# Maturing a Nanobody Against a Nucleotide Pyrophosphohydrolase

## The starting interface

The target was a nucleotide pyrophosphohydrolase from the TACK group of archaea, possibly one domain of the full protein. The binder was a nanobody, which contacts its target through three loops, CDR1, CDR2 and CDR3. Structures were modelled, and the effect of each mutation was computed from the predicted interface; nothing was measured by experiment. Residues are numbered sequentially along each chain, not by an antibody scheme.

Target sequence: MHIREFQNHIKEMYWHKDSRRSPEANFMYLVEEIGELGSAIIKGDRKLIEEELADALAWLVSVANALSVDIEEVALKRYGKSCPKCGENPCRCSIK

Starting binder sequence: QVQLVESGGGVVQTGDSLMLSCTVSGHTLRIKRAGWFRQTPRKQREFVAAISSRGSITIYGNSVKGRFTVSRDNAKNMVYLRMNSLKPEDTAVYFCAVGFHPFGNMDIEEEYDYWGQGTQVTVSS

The two are predicted to dock like this:
């Protein structure tokens, strides 16, 4: 499944819930999920890390849906080929 | 197996403060939301307040905003409702509830998976 397909799937699944919240509120849920992921990493709980990574991605695309942004499109436009600053892959910015 | 126990209800006078507590036990999943609802005999159950899993998001029903504060202590598995400036209209059975699925709206009672038995709050004139 590509990122755009996943984003559309999350919209189909949860837009009726996410649309009742402001984009800012949806963003705050993403922030909390990043915190949960951080806690899972500190604990070293592999199953929980995988779950929180999936939830964080789902919240990120829900925020993008609330902002009418296609995540795959903007990600590929900026990072689809090389570093957006130096134009190289691998990046050659400030190696030090 | 998940159990919620409310405490702190009682009879108080108009203008008083009261704090309700809810102890949550028996869960193995992370609590994604904790909320307070209230019920009078003549009305549908009303949303009162809710708090997100890490406490960074709190929301309140319009009739209690500015007077009530929801909080939680994750180390103790406790959820609290501080009720200030109580009015006779606040008289109700208060229920705590928790939900586990990631995308639920905190003010929608169907988003809550487990409920306490309730504690009575009565506010005299």
């Amino acid at each position: 499944m590509h990122i755009r397909e996943f984003q559309n799937h999350i919209k189909e699944m949860y837009w009726h819930k996410d649309s009742r919240r402001s984009p800012e509120a949806n963003f705050m849920y993403l922030v909390e999920e990043i915190g949960e992921l951080g806690s899972a990493i500190i604990k070293g709980d592999r199953k929980l890390i995988e779950e929180e990574l999936a939830d964080a991605l789902a919240w990120l695309v829900s925020v993008a849906n609330a902002l009418s942004v296609d995540i795959e499109e903007v990600a590929l436009k900026r990072y689809g080929k090389s570093c957006p600053k130096c134009g190289e892959n691998p990046c050659r910015c400030s190696i030090k | 197996q998940v159990q919620l126990v409310e405490s702190g209800g009682g009879v108080v006078q108009t203008g008083d403060s009261l704090m309700l507590s809810c102890t949550v036990s028996g869960h193995t999943l992370r609590i994604k939301r904790a909320g307070w609802f209230r019920q009078t005999p003549r009305k549908q159950r009303e949303f009162v307040a809710a708090i997100s899993s890490r406490g960074s998001i709190t929301i309140y029903g319009n009739s209690v905003k500015g007077r009530f504060t929801v909080s939680r202590d994750n180390a103790k598995n406790m959820v609290y409702l501080r009720m200030n400036s109580l009015k006779p209209e606040d008289t109700a059975v208060y229920f705590c509830a928790v939900g586990f699925h990631p995308f639920g709206n905190m003010d929608i009672e169907e988003e809550y998976d487990y409920w306490g038995q309730g504690t009575q709050v009565t506010v005299s004139s």

The modelled site was mostly helical and rich in acid. Binder CDR1 placed Arg30 and Lys32 among target Glu33, Glu36, Glu52 and Asp55. CDR2, from Ser52 to Ile57, ran along target Glu32, with Ile57 against Met28 and Tyr29. In CDR3, Phe103 rested on target Tyr14, Ala58 and Trp59, while Asn105 and Glu111 reached Lys17.

Each variant below is compared with the running best, which at first was this starting design.

## CDR2 position 53 and the CDR3 tip

The first variant was S53R/N105L. It was predicted to improve binding and became the running best. In CDR2, Ser53 had hydrogen-bonded to target Glu32 and Glu36; Arg53 kept a backbone hydrogen bond to Glu32 and formed a salt bridge with Glu36. In CDR3, Asn105 gave up hydrogen bonds to Lys17 and Arg21, and Leu105 lay against Lys17 and Arg20 instead. The added positive charge probably suited the acidic helix, though the two mutations were not separated.

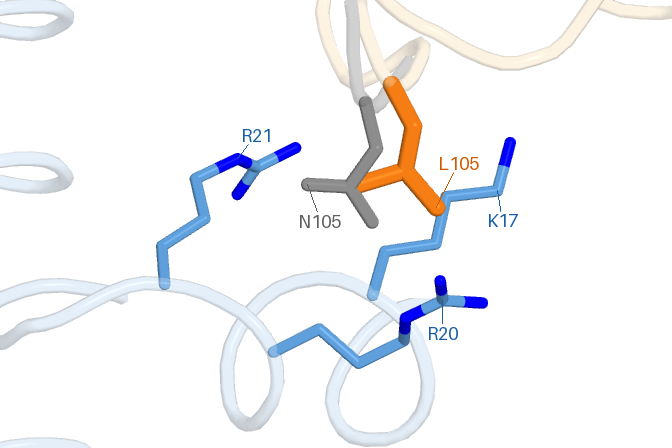
Close-up of N105L, with the old side chain in gray, the new one in orange and target Lys17, Arg20 and Arg21 in blue. Here and below, any dashes link polar atoms that lie close in one sampled model; the text goes by what most predictions agree on, which may be fewer bonds.

G104F/L105P came next, and was predicted to be strongly deleterious. Both residues sit at the CDR3 tip, and both new side chains touched target Lys17. Leu105's contact with Arg20 was lost, however, and so were Arg53's links to Glu32 and Glu36 over in CDR2. Proline is rigid and phenylalanine bulky, so the loop may have been forced to shift.

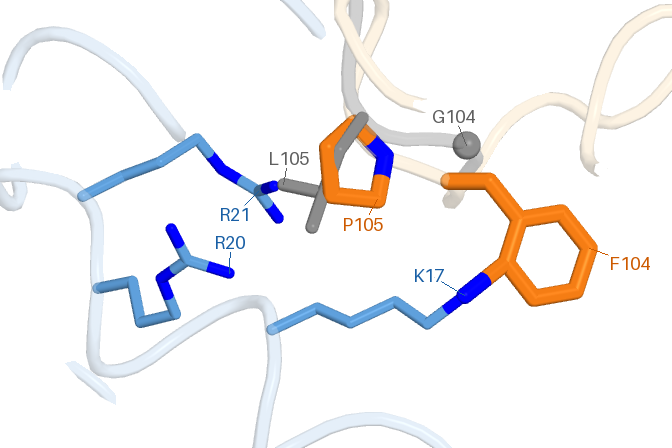
Close-up of G104F and L105P beside target Lys17, Arg20 and Arg21.

The variant S52D/H101Y/F103L was a far poorer predicted binder. In the running best, Ser52 hydrogen-bonded to target Glu32, His101 touched Tyr14, and Phe103 covered Tyr14, Ala58 and Trp59. The model did not settle on a reliable placement for the variant, so its new contacts cannot be read. An aspartate facing Glu32 would probably be repelled.

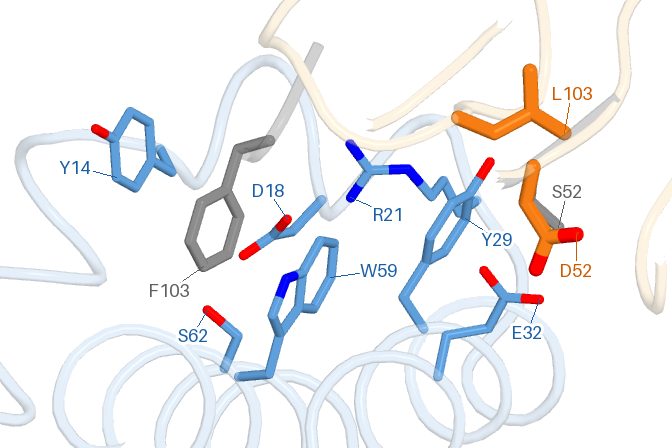
Close-up of S52D and F103L, laid onto the earlier design's pose, near target Tyr14, Asp18, Arg21, Tyr29, Glu32, Trp59 and Ser62.

## The charged CDR1 face and the CDR3 anchor

K32E/R53H was predicted to impair binding. Lys32, in CDR1, had made salt bridges with target Glu33, Glu52 and Asp55; Glu32 of the binder instead brought a negative charge close to Glu33. His53 kept only a hydrogen bond to Glu36. Arg30 moved to pair with Glu33 and Glu36, which did not make up the difference. Charge repulsion at position 32 is a likely contributor.

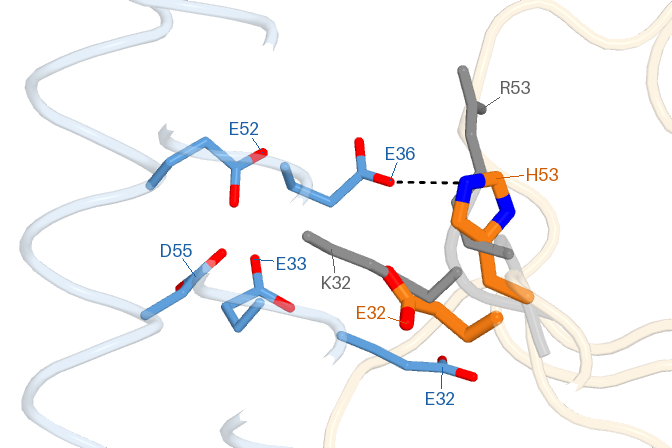
Close-up of K32E and R53H among target Glu32, Glu33, Glu36, Glu52 and Asp55.

With F103V/M106V, both in CDR3, binding was predicted to diminish greatly. Val103 still reached target Tyr14 and Trp59 but lost Ala58, and Val106 made only slight contact with Tyr29, where Met106 had rested. Smaller side chains probably covered less of this largely aromatic patch.

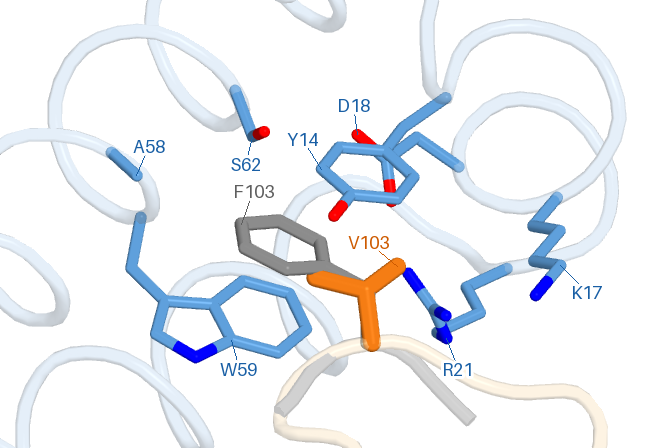
Close-up of F103V near target Tyr14, Lys17, Asp18, Arg21, Ala58, Trp59 and Ser62.

The variant R53Y/I108E was a poorer predicted binder. Tyr53 lay against target Glu36, without the salt bridge or the backbone hydrogen bond to Glu32 that Arg53 had made. In CDR3, Ile108 had hardly met the target, and Glu108 gained a salt bridge with Arg20. That gain did not rescue the variant, perhaps because tyrosine lacks arginine's positive charge.

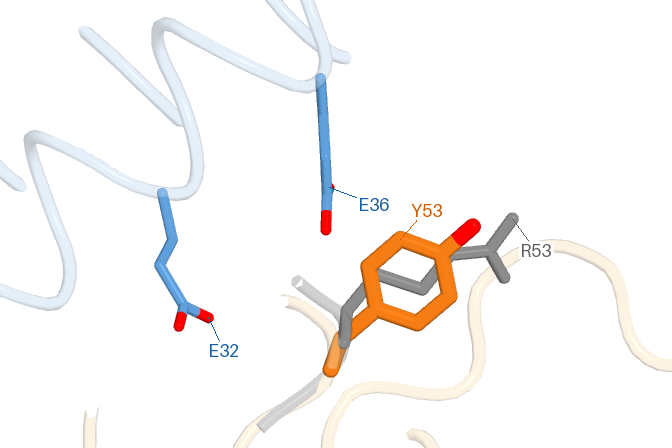
Close-up of R53Y beside target Glu32 and Glu36.

R30E/R54Y/E111W was predicted to be very harmful. It removed two positive charges facing target acids: Arg30 had paired with Glu51, and Arg54 with Glu36. It also removed Glu111's salt bridge with Lys17. No dependable pose emerged, so the replacements' contacts are unknown, but the loss of matched charges is a plausible cause.

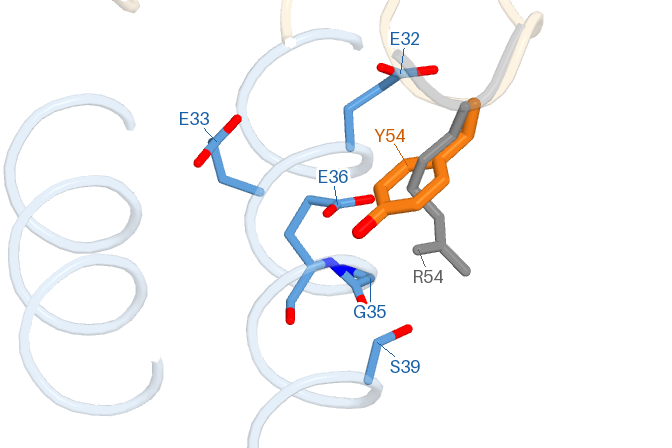
Close-up of R54Y, laid onto the earlier design's pose, near target Glu32, Glu33, Gly35, Glu36 and Ser39.

For R30Y/I57T/L105V, the prediction was a large loss of binding. Arg30 had contacted target Leu48 and Glu51, Ile57 had covered Met28 and Tyr29, and Leu105 had rested on Lys17 and Arg20. The variant's placement was again uncertain. Each mutation removed either charge or nonpolar bulk, which may explain the result, but the three cannot be told apart.

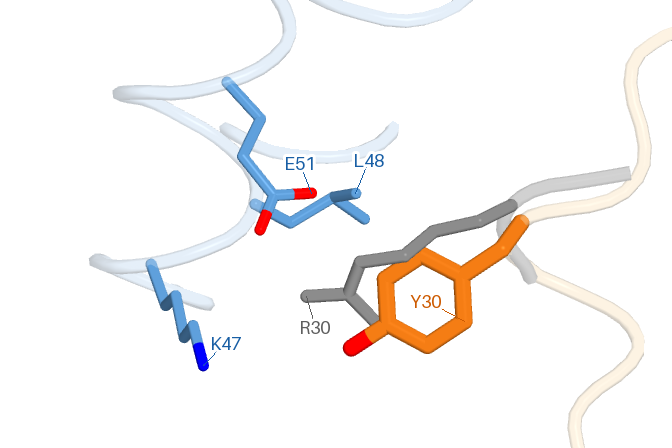
Close-up of R30Y, laid onto the earlier design's pose, near target Lys47, Leu48 and Glu51.

## Position 52 and the Phe103 patch

L29K/S52E was predicted to be strongly deleterious. Lys29, in CDR1, gained a salt bridge with target Asp45. In CDR2, Glu52 touched Tyr29 but set its negative charge close to target Glu32, where Ser52 had hydrogen-bonded. Arg54 also lost its salt bridge with Glu36. Repulsion between the two glutamates probably outweighed the new pairing.

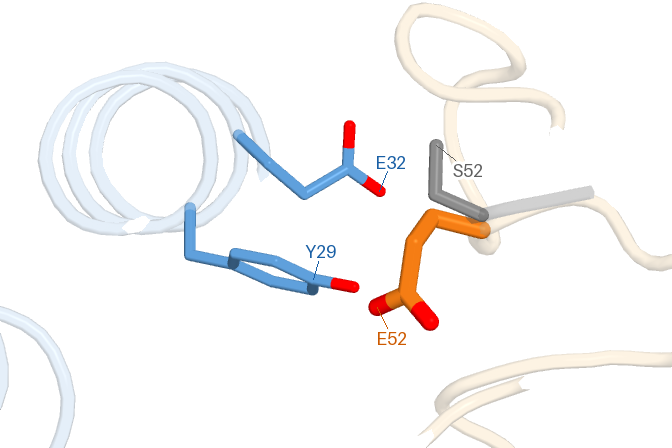
Close-up of S52E beside target Tyr29 and Glu32.

F103L/L105I was predicted to impair binding severely, although both new side chains kept the same target neighbors: Tyr14, Ala58 and Trp59 for Leu103, Lys17 and Arg20 for Ile105. The losses were a backbone hydrogen bond from position 103 to Arg21 and several CDR2 contacts with Glu32 and Glu36. Leucine's lack of an aromatic ring may matter, but the contacts do not fully explain so large a drop.

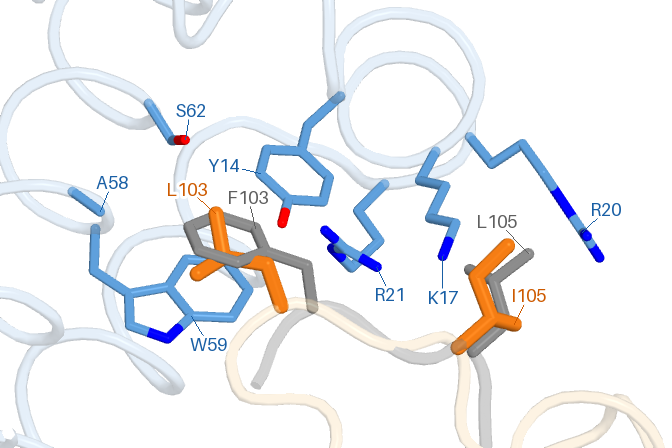
Close-up of F103L and L105I near target Tyr14, Lys17, Arg20, Arg21, Ala58, Trp59 and Ser62.

The next variant, K32Y/P102Y, was a much poorer predicted binder. Lys32 had bridged target Glu33, Glu52 and Asp55, and Pro102, in CDR3, had touched Asp55. No trustworthy pose was obtained for the two tyrosines. An uncharged side chain at position 32 could not replace lysine's salt bridges.

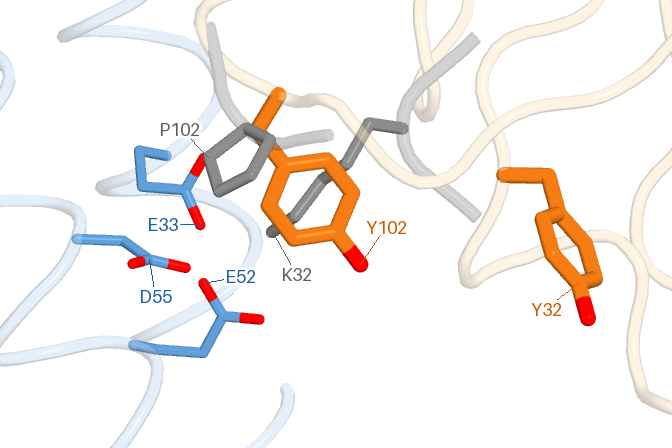
Close-up of K32Y and P102Y among target Glu33, Glu52 and Asp55.

R30M/S56H was predicted to be harmful. Met30 made only faint contact with target Leu48 and Glu51 and could not keep Arg30's salt bridge. His56, in CDR2, held Ser56's bonds to Glu32 and added contact with Met28. The lost charge at position 30 probably cost more than histidine returned.

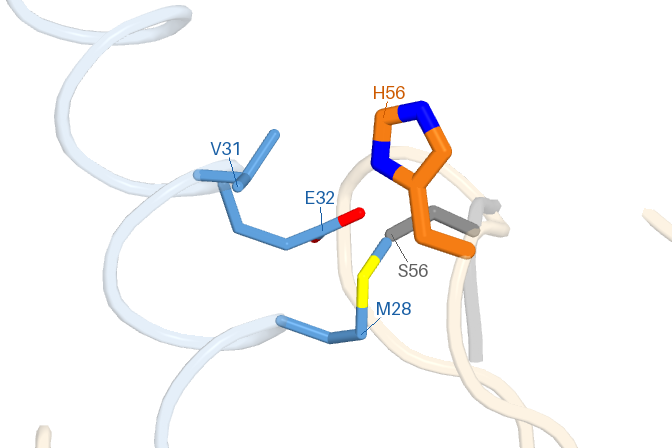
Close-up of S56H near target Met28, Val31 and Glu32.

S52H/G104D/I108Q was predicted to diminish binding greatly. Locally it looked sound: His52 kept the hydrogen bond to target Glu32 and touched Tyr29, Asp104 formed a salt bridge with Lys17, and Gln108 changed little. Yet Arg53 and Gly55 lost their backbone hydrogen bonds to Glu32. The larger histidine may have disturbed CDR2.

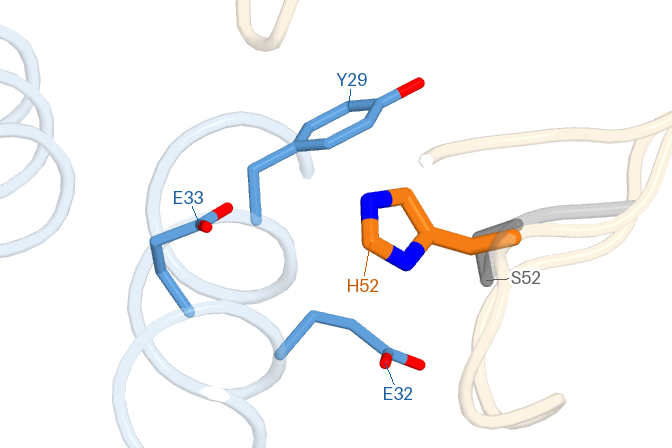
Close-up of S52H near target Tyr29, Glu32 and Glu33.

K32L/S52D/F103Y was, by prediction, a far poorer binder. It replaced Lys32, which paired with target acids, Ser52, which bonded to Glu32, and Phe103, which covered Tyr14, Ala58 and Trp59. The model gave no firm placement. Losing a positive charge and adding a negative one probably suited this acidic surface badly; the effect of Tyr103 alone remains unclear.

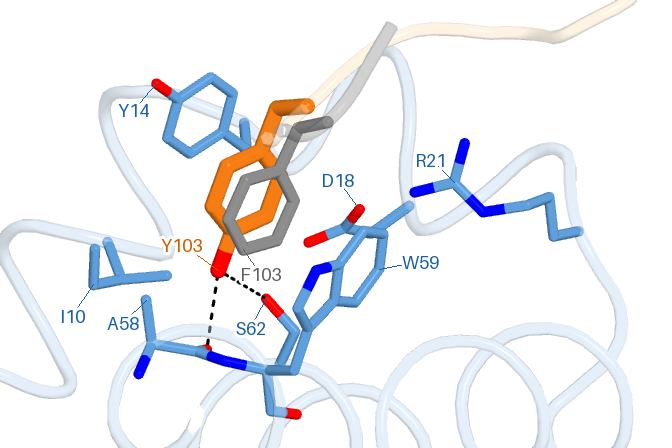
Close-up of F103Y near target Ile10, Tyr14, Asp18, Arg21, Ala58, Trp59 and Ser62.

## The CDR2 loop along Glu32

L29D/R30L/R54Q was predicted to impair binding. Asp29 and Leu30 found no lasting partner on the target, so Arg30's salt bridge with Glu51 disappeared. Gln54 still bonded to Glu32 and Glu36, but lost its contact with Gly35 and the charge pairing with Glu36. Removing two arginines from an acidic site is the likely reason.

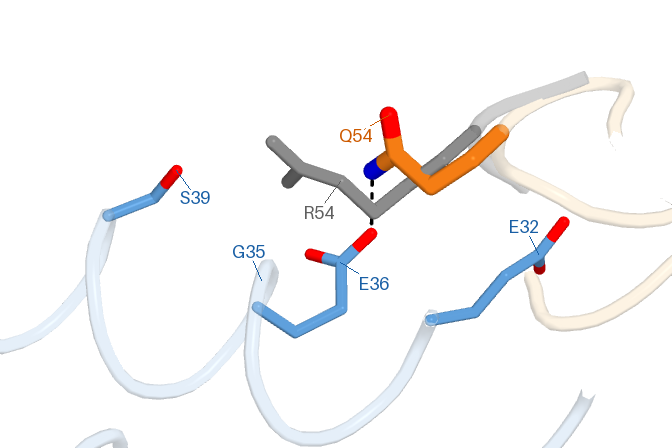
Close-up of R54Q beside target Glu32, Gly35, Glu36 and Ser39.

R53S/G55L was predicted to be highly deleterious. Ser53 hydrogen-bonded to target Glu32 but lost the salt bridge with Glu36. Leu55 gained contact with Val31 and Glu32, while neighboring Ser56 lost all its links to Glu32. Replacing glycine with a bulky residue may have displaced the loop.

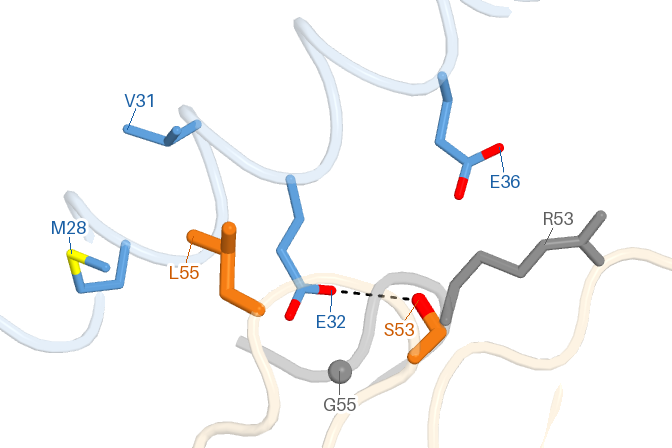
Close-up of R53S and G55L near target Met28, Val31, Glu32 and Glu36.

S52T/R54L/S56V was predicted to boost binding and became the new running best. Thr52 kept the hydrogen bond to target Glu32 and added contact with it. Leu54 gave up Arg54's salt bridge with Glu36 but still covered Glu32, Gly35 and Glu36. Val56 reached Met28 and Val31. Elsewhere, Arg53's salt bridge with Glu36 was lost, while Lys32 gained one. Better nonpolar contact probably helped, but the three mutations were not tested apart.

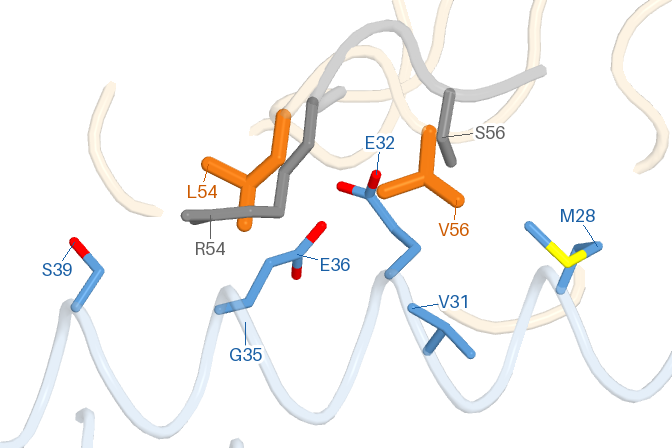
Close-up of R54L and S56V near target Met28, Val31, Glu32, Gly35, Glu36 and Ser39.

## The complete interface

That variant was the overall best, carrying S52T/S53R/R54L/S56V/N105L relative to the start. It was a far better predicted binder than the starting design, with moderate confidence in its modelled interface.

Final binder sequence: QVQLVESGGGVVQTGDSLMLSCTVSGHTLRIKRAGWFRQTPRKQREFVAAITRLGVITIYGNSVKGRFTVSRDNAKNMVYLRMNSLKPEDTAVYFCAVGFHPFGLMDIEEEYDYWGQGTQVTVSS

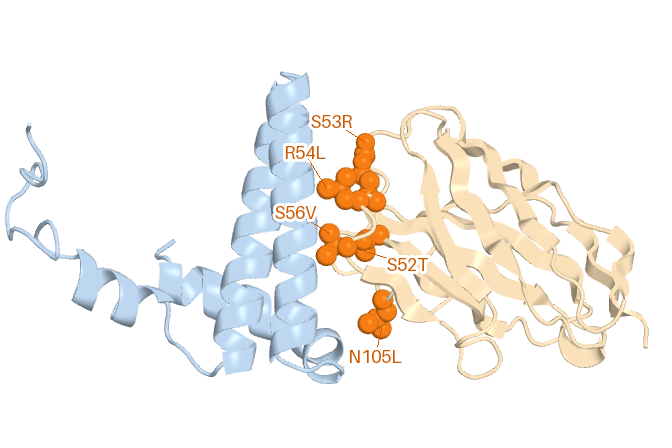
The whole final complex, with the target in pale blue, the binder in pale orange and the side chains that differ from the start as orange spheres.

## What this target wants from a binder

The predictions favor positive charge in CDR1. Arg30 and Lys32 faced target Glu33, Glu36, Glu51, Glu52 and Asp55, and every variant that replaced either one, with an acidic, aromatic or nonpolar residue, fared worse.

Along CDR2, they favor a small hydroxyl side chain at 52, arginine at 53, and compact nonpolar side chains at 54 and 56. Aspartate, glutamate and histidine at 52 all appeared in losing variants, and the acids are best avoided beside target Glu32. Arg53 outlasted serine, histidine and tyrosine, even though its salt bridge was absent from the final model.

In CDR3, they favor phenylalanine at 103, over target Tyr14, Ala58 and Trp59; leucine, valine and tyrosine all came with large losses. Leucine at 105 suited the surface near Lys17 better than the proline, valine or isoleucine variants did. Glycines 55 and 104 seem best left alone.

These lessons carry doubt, because every variant combined mutations and none was isolated. The broad pattern is firmer than any single residue's share: basic side chains for the acidic helices, nonpolar ones for Met28 and Val31, and an aromatic ring for the Tyr14 and Trp59 patch.